# Fitting a nanobody to a DUF1033 family protein

This site on a DUF1033 family protein from Bacilli poses a mixed chemical problem. Aromatic and aliphatic side chains lie among lysines and acidic residues, so a binder must cover nonpolar surface without stranding charges away from water. The binder here is a 124-residue nanobody.

Target sequence: MYEVIYMKADFEPWWMFEGWEEEVLSRQTFFDECHAMNFLEETLSNLRVKYKNESVKKNCFFAFWSENEKLSCEACSDDLQIYHGIILLFEGRPYSKWK

Starting nanobody: DVQLVESGGGLVQPGGSLRLSCAYSGSISNFDSTDWYRQAPGKERELVAGIRIEIFKPADSTNYADSVKGRFTISRDSAKNTVYLQMNSLKPEDTAVYYCNARYIGRGELYDYWGQGTQVTVSS

Modelled complex:
Amino acid sequence: MYEVIYMKADFEPWWMFEGWEEEVLSRQTFFDECHAMNFLEETLSNLRVKYKNESVKKNCFFAFWSENEKLSCEACSDDLQIYHGIILLFEGRPYSKWK
Amino acid sequence: DVQLVESGGGLVQPGGSLRLSCAYSGSISNFDSTDWYRQAPGKERELVAGIRIEIFKPADSTNYADSVKGRFTISRDSAKNTVYLQMNSLKPEDTAVYYCNARYIGRGELYDYWGQGTQVTVSS
């Protein structure tokens, strides 16, 4: 079972801090790897049009951001950078491309 | 901080057109959704049109109240931090104060912002 996860958080998706699941806004599930990869590539293409900054880890974690998208934090000294995160999961775990 | 400012209201004859603008500034420029509401004297505020950013699709999603479908068009210009409401074929019943409402979801919370409103009057 493949999943493409969309999350929005003040950290990049590859950290997977405890409770990160609470930051998930959408998910799409697939039985077939080809459908999952096609959907992922289409999603990434759309995000690259919308956001100028991207970072990728392990070919299954993708972070997109704009420098002007930050949240005020009363208890913080600075605004918090918001990241649009995409995660590709297989069987509930980060996808490995060499499977 | 975040501010929303509506503009573009005014007096127009039936059948005329206006374009409302909702310009936003501050630390957030990529709201998840922006809606136009209107409130006529003695009536409850009602949703007119909404636009929502879609992550899994290339185009934004839009929705309209039945009373304005085919006449009003909502759009977004992210480069200008502005959402527009193009109002065509205006009718006297469109007379109201129009408000923009922007919503942002971040850090597991919903942030909800309102403008002060702009008056639209359709009268012969």
């Amino acid at each position: 079972m493949y999943e493409v996860i969309y999350m929005k958080a003040d950290f990049e998706p590859w950290w997977m801090f405890e409770g990160w699941e609470e930051e998930v806004l959408s998910r799409q599930t697939f039985f077939d790897e080809c459908h999952a990869m096609n959907f992922l590539e289409e999603t990434l293409s759309n995000l690259r049009v919308k956001y100028k900054n991207e970072s990728v880890k392990k070919n299954c974690f993708f972070a997109f951001w704009s420098e002007n998208e930050k949240l005020s934090c009363e208890a913080c000294s600075d605004d918090l950078q918001i990241y649009h995160g995409i995660i590709l999961l297989f069987e509930g775990r980060p996808y490995s491309k060499w499977k | 901080d975040v501010q929303l400012v509506e503009s573009g209201g005014g007096l127009v004859q039936p059948g005329g057109s206006l374009r409302l603008s909702c310009a936003y500034s501050g630390s957030i420029s990529n709201f998840d959704s922006t809606d136009w509401y209107r409130q006529a004297p003695g009536k409850e505020r009602e949703l007119v049109a909404g636009i929502r950013i879609e992550i899994f699709k290339p185009a934004d999603s839009t929705n309209y109240a039945d009373s304005v479908k085919g006449r009003f068009t909502i759009s977004r210009d992210s480069a200008k931090n502005t959402v527009y409401l193009q109002m065509n074929s205006l009718k006297p019943e469109d007379t109201a104060v129009y408000y923009c409402n922007a919503r942002y979801i971040g850090r597991g919370e919903l942030y909800d912002y309102w403008g002060q409103g702009t008056q639209v009057t359709v009268s012969s």

Numbering runs sequentially along each chain and follows no antibody scheme. All structures here are models, so every effect on binding is a prediction, not a measurement.

At the start, the binder's CDR1 loop lies along target N68, K70 and L71. CDR2 meets the patch around target Y6, and CDR3 reaches target K8, D10 and L71. Each variant is made from, and compared with, the best design so far, called the parent sequence.

## 1. Position 27

Binder S27 shares a backbone hydrogen bond with target K70. How would binding shift with S to T at position 27?

It would probably not shift, and the parent sequence stays. Threonine only grazes target N68, E69, K70 and D79, so its extra methyl group seems to add little.

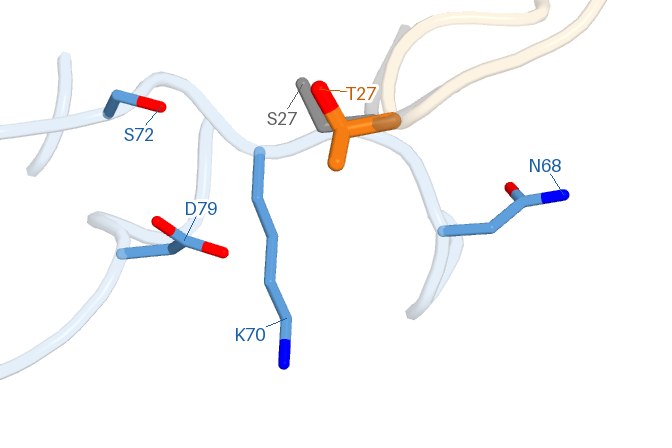
S to T at position 27, with the old side chain gray, the new one orange, and target N68, K70, S72 and D79 blue. The close-ups each come from a single predicted structure, whose polar contacts are dashed; the description keeps to bonds found in a majority of the models.

## 2. Position 27

Does binding rise after S to K at position 27, which puts a long, positive side chain on that same link to target K70?

No, predicted binding stays flat, and the edit is not kept. Lysine forms a salt bridge with target D79 and a hydrogen bond to target S72. The cost of ordering and partly dehydrating it may cancel those gains.

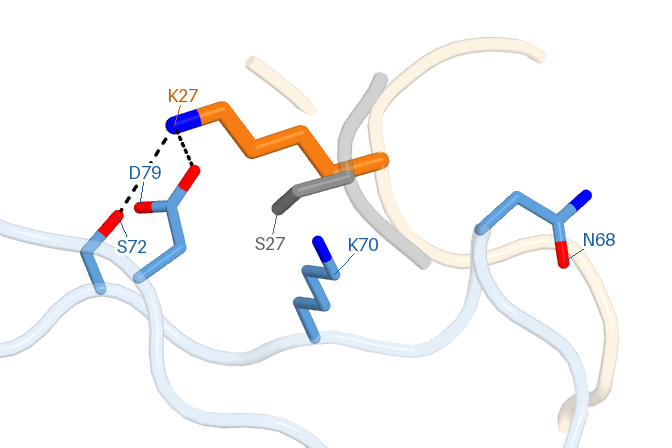
S to K at position 27, beside target N68, K70, S72 and D79.

## 3. Positions 54 and 55

Binder E54 makes a backbone hydrogen bond to target K50, while binder I55 rests against target Y6 and L47. With E to T at position 54 and I to Y at position 55, does the variant retain, exceed or fall short of the parent sequence's binding?

It is predicted to fall short and is dropped. No reliable bound arrangement emerges. Tyrosine may be too bulky for the isoleucine's place, but the edits cannot be separated.

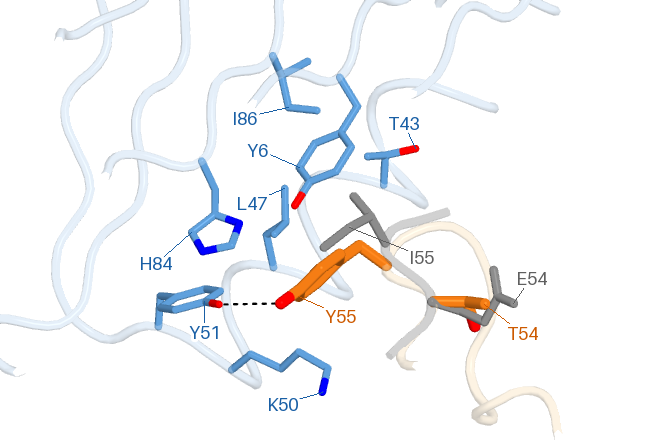
E to T at position 54 and I to Y at position 55, near target Y6, L47 and K50.

## 4. Positions 27, 55, 104 and 111

This variant combines S to D at position 27, I to V at position 55, Y to H at position 104 and Y to D at position 111. In order, the old residues touch target K70; Y6 and L47; K8, E69 and L71; and L71. Is it likely to gain or lose affinity?

It is expected to lose affinity, so the parent sequence stands. Its placement is uncertain, though smaller side chains at 55, 104 and 111 plausibly cover less nonpolar surface.

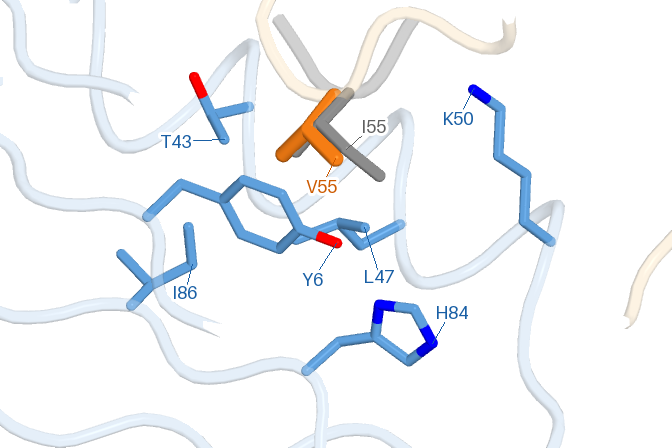
I to V at position 55, near target Y6, L47 and I86.

## 5. Positions 28, 55, 56 and 108

Binder I28 touches target L71, binder I55 and F56 share target Y6, and binder G108 skims target E23. Which way does affinity move with I to K at position 28, I to F at position 55, F to E at position 56 and G to N at position 108?

Sharply downward in the prediction, and nothing is kept. The model gives no dependable contacts. One suspect is the charged glutamate, placed where phenylalanine lay against target Y6, S26, F39 and T43.

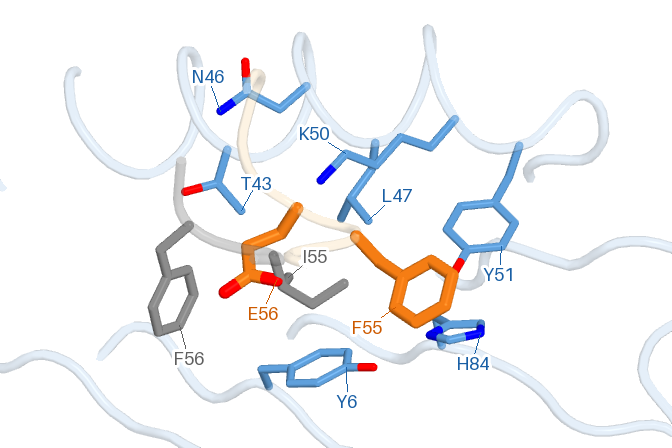
I to F at position 55 and F to E at position 56, overlaid on the parent sequence's pose near target Y6, T43 and L47.

## 6. Positions 56 and 106

Binder F56 sits against target Y6, S26, F39 and T43, while binder G106 hardly reaches target K8 and L71. Is F to W at position 56 with G to V at position 106 enhancing, neutral or detrimental?

Enhancing, by prediction, and this becomes the parent sequence. Tryptophan keeps the old partners, adds target V4, R27, Q28 and I86, and hydrogen-bonds to target S26. Valine settles against target K8, L71 and I82, although binder I28, Y104 and R107 let go of target L71. Fuller packing probably explains the gain, with each edit's share unknown.

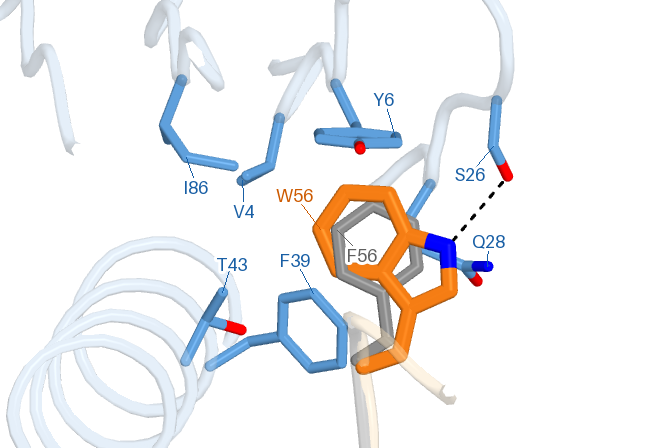
F to W at position 56, among target V4, Y6, S26, Q28, F39, T43 and I86.

## 7. Position 58

Binder P58 leans on target N46. How would binding shift with P to K at position 58?

Predicted binding would hardly move, so proline stays. Lysine only brushes target N46 and K50, while binder S27 engages target K70 further and binder R107 meets target E23. These small changes may balance out.

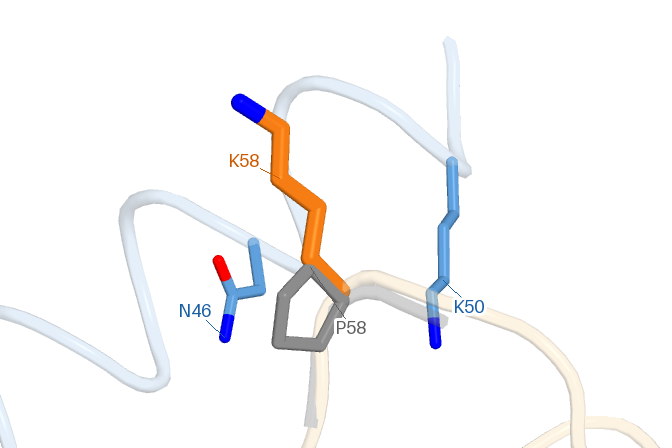
P to K at position 58, beside target N46 and K50.

## 8. Positions 27, 29, 104 and 111

The edits are S to T at position 27, S to G at position 29, Y to R at position 104 and Y to S at position 111. The old serines bond to target K70 and N68, and the tyrosines cover target K8, E69 and L71. Does binding rise?

No, computed binding falls, and the variant is set aside. Binder T27, G29 and R104 hydrogen-bond to target D79, N68 and K70 respectively, and binder D60 pairs with target K50, but binder S111 finds no lasting partner. The new polar contacts apparently fail to replace the aromatic packing.

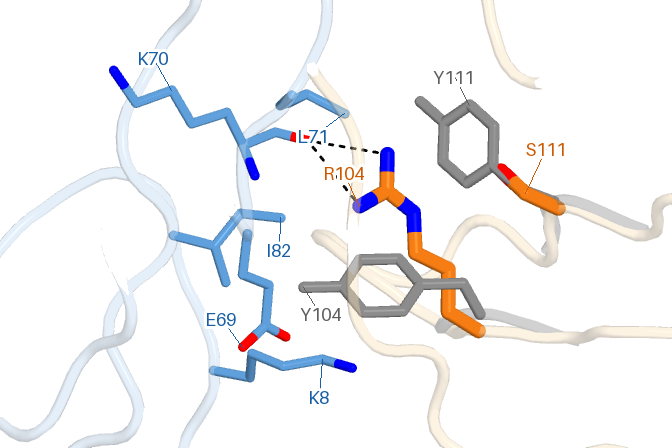
Y to R at position 104 and Y to S at position 111, near target K8, E69, K70 and L71.

## 9. Positions 58 and 107

Binder P58 touches target N46, and binder R107 has a salt bridge to target D10 and a backbone hydrogen bond to target E23. With P to Y at position 58 and R to N at position 107, does binding match, exceed or trail that of the parent sequence?

It trails in the model, and neither edit is kept. Tyrosine makes only glancing contact, whereas asparagine hydrogen-bonds to target K8, D10 and E23. Losing the salt bridge, and the bond from binder S29 to target N68, may outweigh that network.

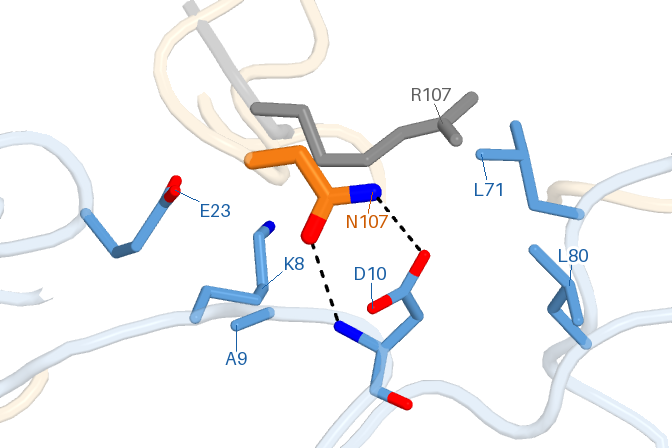
R to N at position 107, near target K8, A9, D10 and E23.

## 10. Positions 27, 57, 105 and 108

This variant carries S to K at position 27, K to R at position 57, I to Y at position 105 and G to R at position 108. The first three old residues make backbone hydrogen bonds to target K70, K50 and K8, and the glycine skims target E23. Is affinity likely to be gained or lost?

A gain is predicted, and all four edits enter the parent sequence. The backbone bonds persist, and binder Y105 lies against target L25. Binder K27 forms a salt bridge with target D79, and binder R108 with target E22 and E23. Better charge matching is a plausible reason, though K27 alone made no difference earlier.

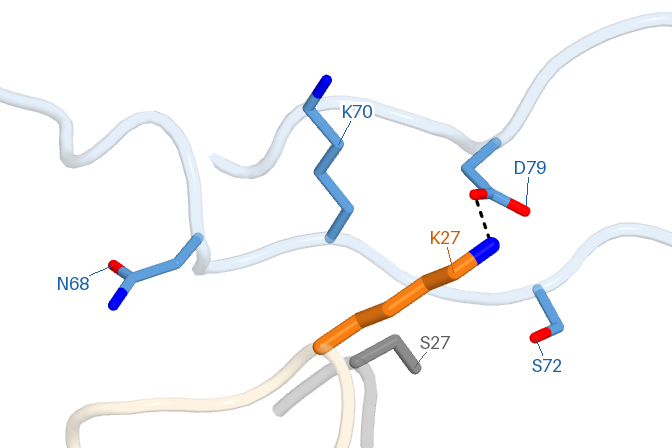
S to K at position 27, near target K70, S72 and D79.

## 11. Positions 27 and 56

Binder K27 pairs with target D79, and binder W56 fills the patch around target Y6. Which way does affinity move with K to S at position 27 and W to F at position 56?

Downward, as modelled, so the parent sequence holds. Serine gives up the salt bridge, and phenylalanine loses target V4, R27 and I86 along with the hydrogen bond to target S26. Since serine and lysine tied earlier, the smaller ring is the likelier cause.

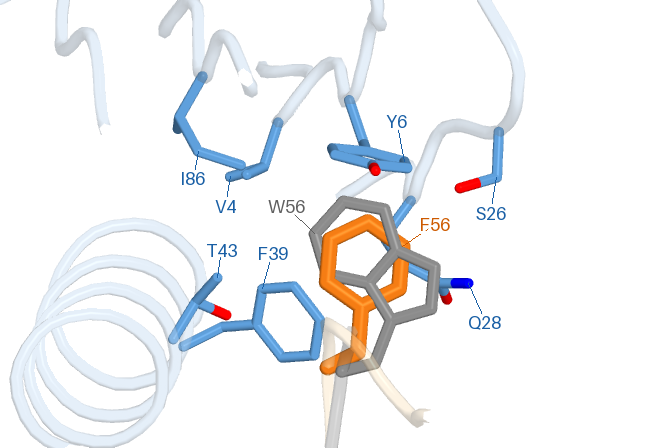
W to F at position 56, among target V4, Y6, S26, F39 and I86.

## 12. Position 29

Binder S29 hydrogen-bonds to target N68. Is S to T at position 29 enhancing, neutral or detrimental?

It is predicted to be enhancing and is carried forward. Threonine nestles against target N68 and bonds to it backbone to backbone. Binder K27, N30 and Y104 gain contacts with target S72, E69 and I82 respectively, suggesting that the branched side chain steadies the loop and its surroundings.

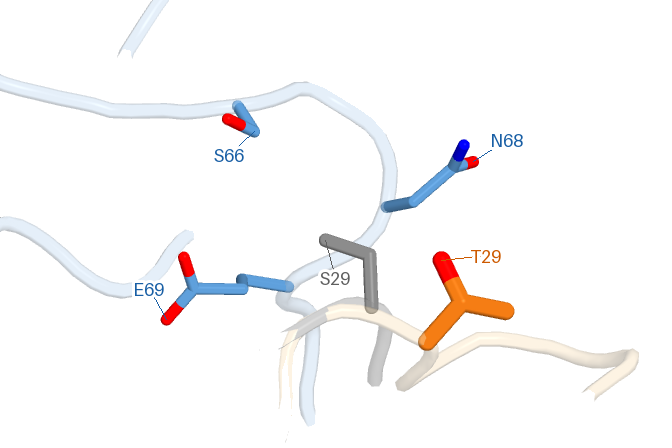
S to T at position 29, beside target S66, N68 and E69.

## 13. Position 57

Binder R57 makes a backbone hydrogen bond to target K50. How would binding shift with R to K at position 57?

No real shift is expected, and arginine stays. Lysine makes the same bond, probably because a backbone contact works with either side chain.

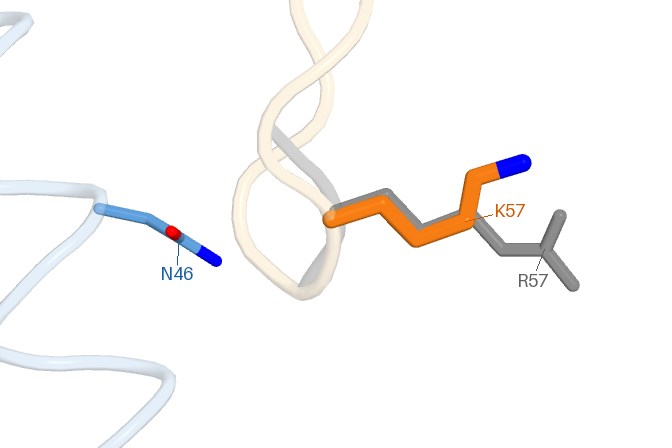
R to K at position 57, near target N46.

## 14. Positions 27, 56, 104 and 108

Binder K27 and R108 pair with target D79, E22 and E23, while binder W56 and Y104 cover the areas around target Y6 and K8. Does binding rise after K to Y at position 27, W to L at position 56, Y to E at position 104 and R to K at position 108?

No, predicted binding falls steeply, and the variant is discarded. With no trustworthy pose, any reason is tentative: leucine may underfill the tryptophan's space, and glutamate may repel target E69.

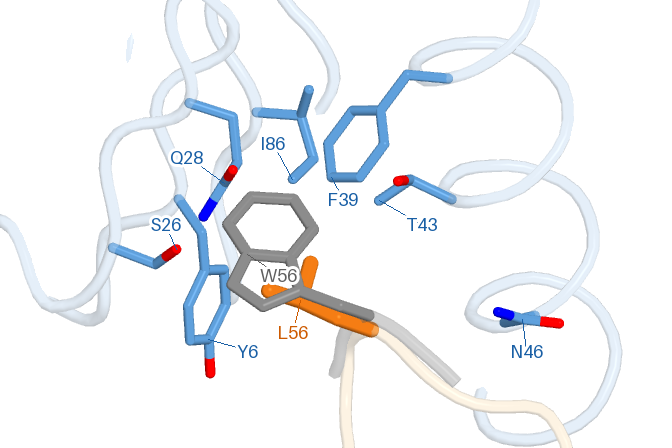
W to L at position 56, among target Y6, S26, F39 and T43.

## 15. Position 107

Binder R107 lies against target D10 in a salt bridge. With R to N at position 107 alone, does the variant retain, exceed or fall short of the parent sequence's binding?

It falls short in the prediction, so arginine remains. Asparagine hydrogen-bonds to target D10, while binder T29 loses its backbone bond to target N68 and binder Y104 leaves target I82. As in variant 9, a neutral amide seems a poor substitute for the charge.

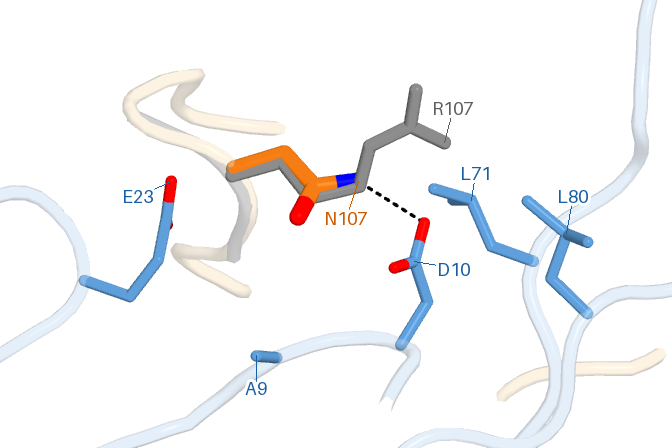
R to N at position 107, beside target A9, D10 and L80.

## 16. Position 104

Binder Y104 contacts target K8, E69 and I82 and hydrogen-bonds to that glutamate. Is Y to H at position 104 likely to gain or lose affinity?

A loss is predicted, and tyrosine is retained. Histidine keeps only target I82. Binder I28 and N30 pick up contacts, but binder K27 loosens from target K70, S72 and D79. The shorter ring probably cannot span the tyrosine's partners.

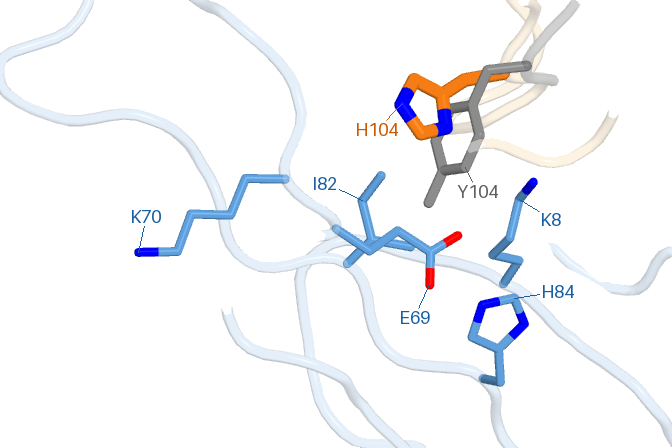
Y to H at position 104, near target K8, E69 and I82.

## 17. Position 55

Binder I55 rests on target Y6 and L47. Which way does affinity move with I to F at position 55?

Far downward, as computed, and isoleucine stays. The ring lies against target K50, Y51 and H84 instead, and binder W56 loses target V4 and its hydrogen bond to target S26. Phenylalanine apparently fits poorly and displaces its neighbor, consistent with the earlier variants carrying a ring here.

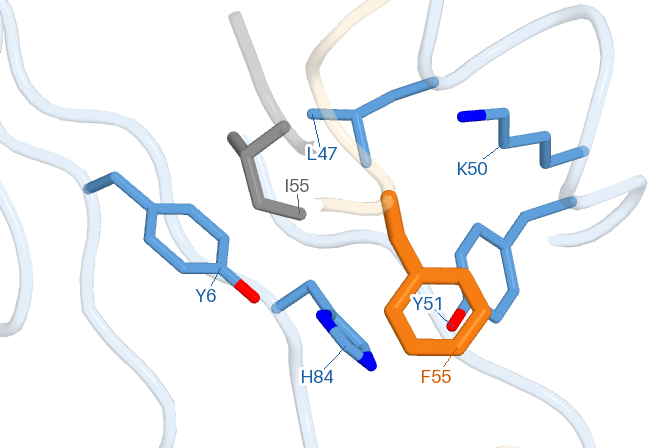
I to F at position 55, among target Y6, L47, K50, Y51 and H84.

## What does this target want from a binder?

Variant 12 is the best overall, with a confidently modelled interface and far better predicted binding than the start. It carries K27, T29, W56, R57, Y105, V106 and R108.

Final nanobody: DVQLVESGGGLVQPGGSLRLSCAYSGKITNFDSTDWYRQAPGKERELVAGIRIEIWRPADSTNYADSVKGRFTISRDSAKNTVYLQMNSLKPEDTAVYYCNARYYVRRELYDYWGQGTQVTVSS

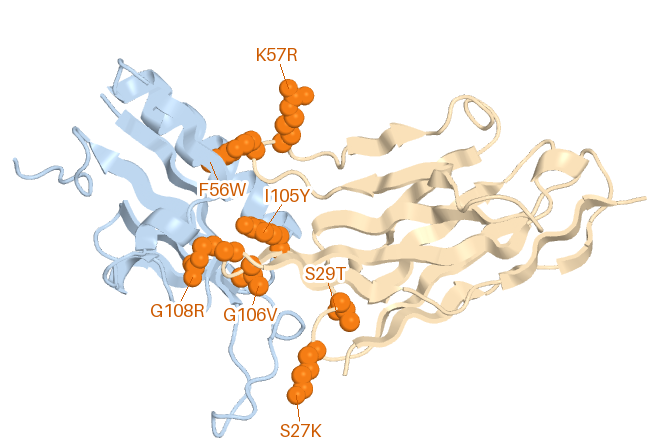
The final complex, with the target pale blue, the binder pale orange and side chains that differ from the start as orange spheres.

The predictions favor a closely fitted nonpolar core in CDR2: isoleucine at binder position 55 against target Y6 and L47, and tryptophan at 56 across the adjoining patch. In CDR1, they favor threonine at 29 against target N68. In CDR3, they favor tyrosine at 104, spanning target K8, E69 and I82, and arginine at 107, facing target D10.

Binder Y105, V106 and R108 add packing or charge pairing, but their support comes only from combined edits. Positions 27, 57 and 58 tolerate the single edits tried.

The models argue against an aromatic ring at 55, histidine at 104 and loss of the charge at 107. Less directly, they discourage small or acidic residues at 56 and 111. Extra hydrogen bonds or salt bridges do not by themselves ensure better predicted binding, especially when packing is given up to make them.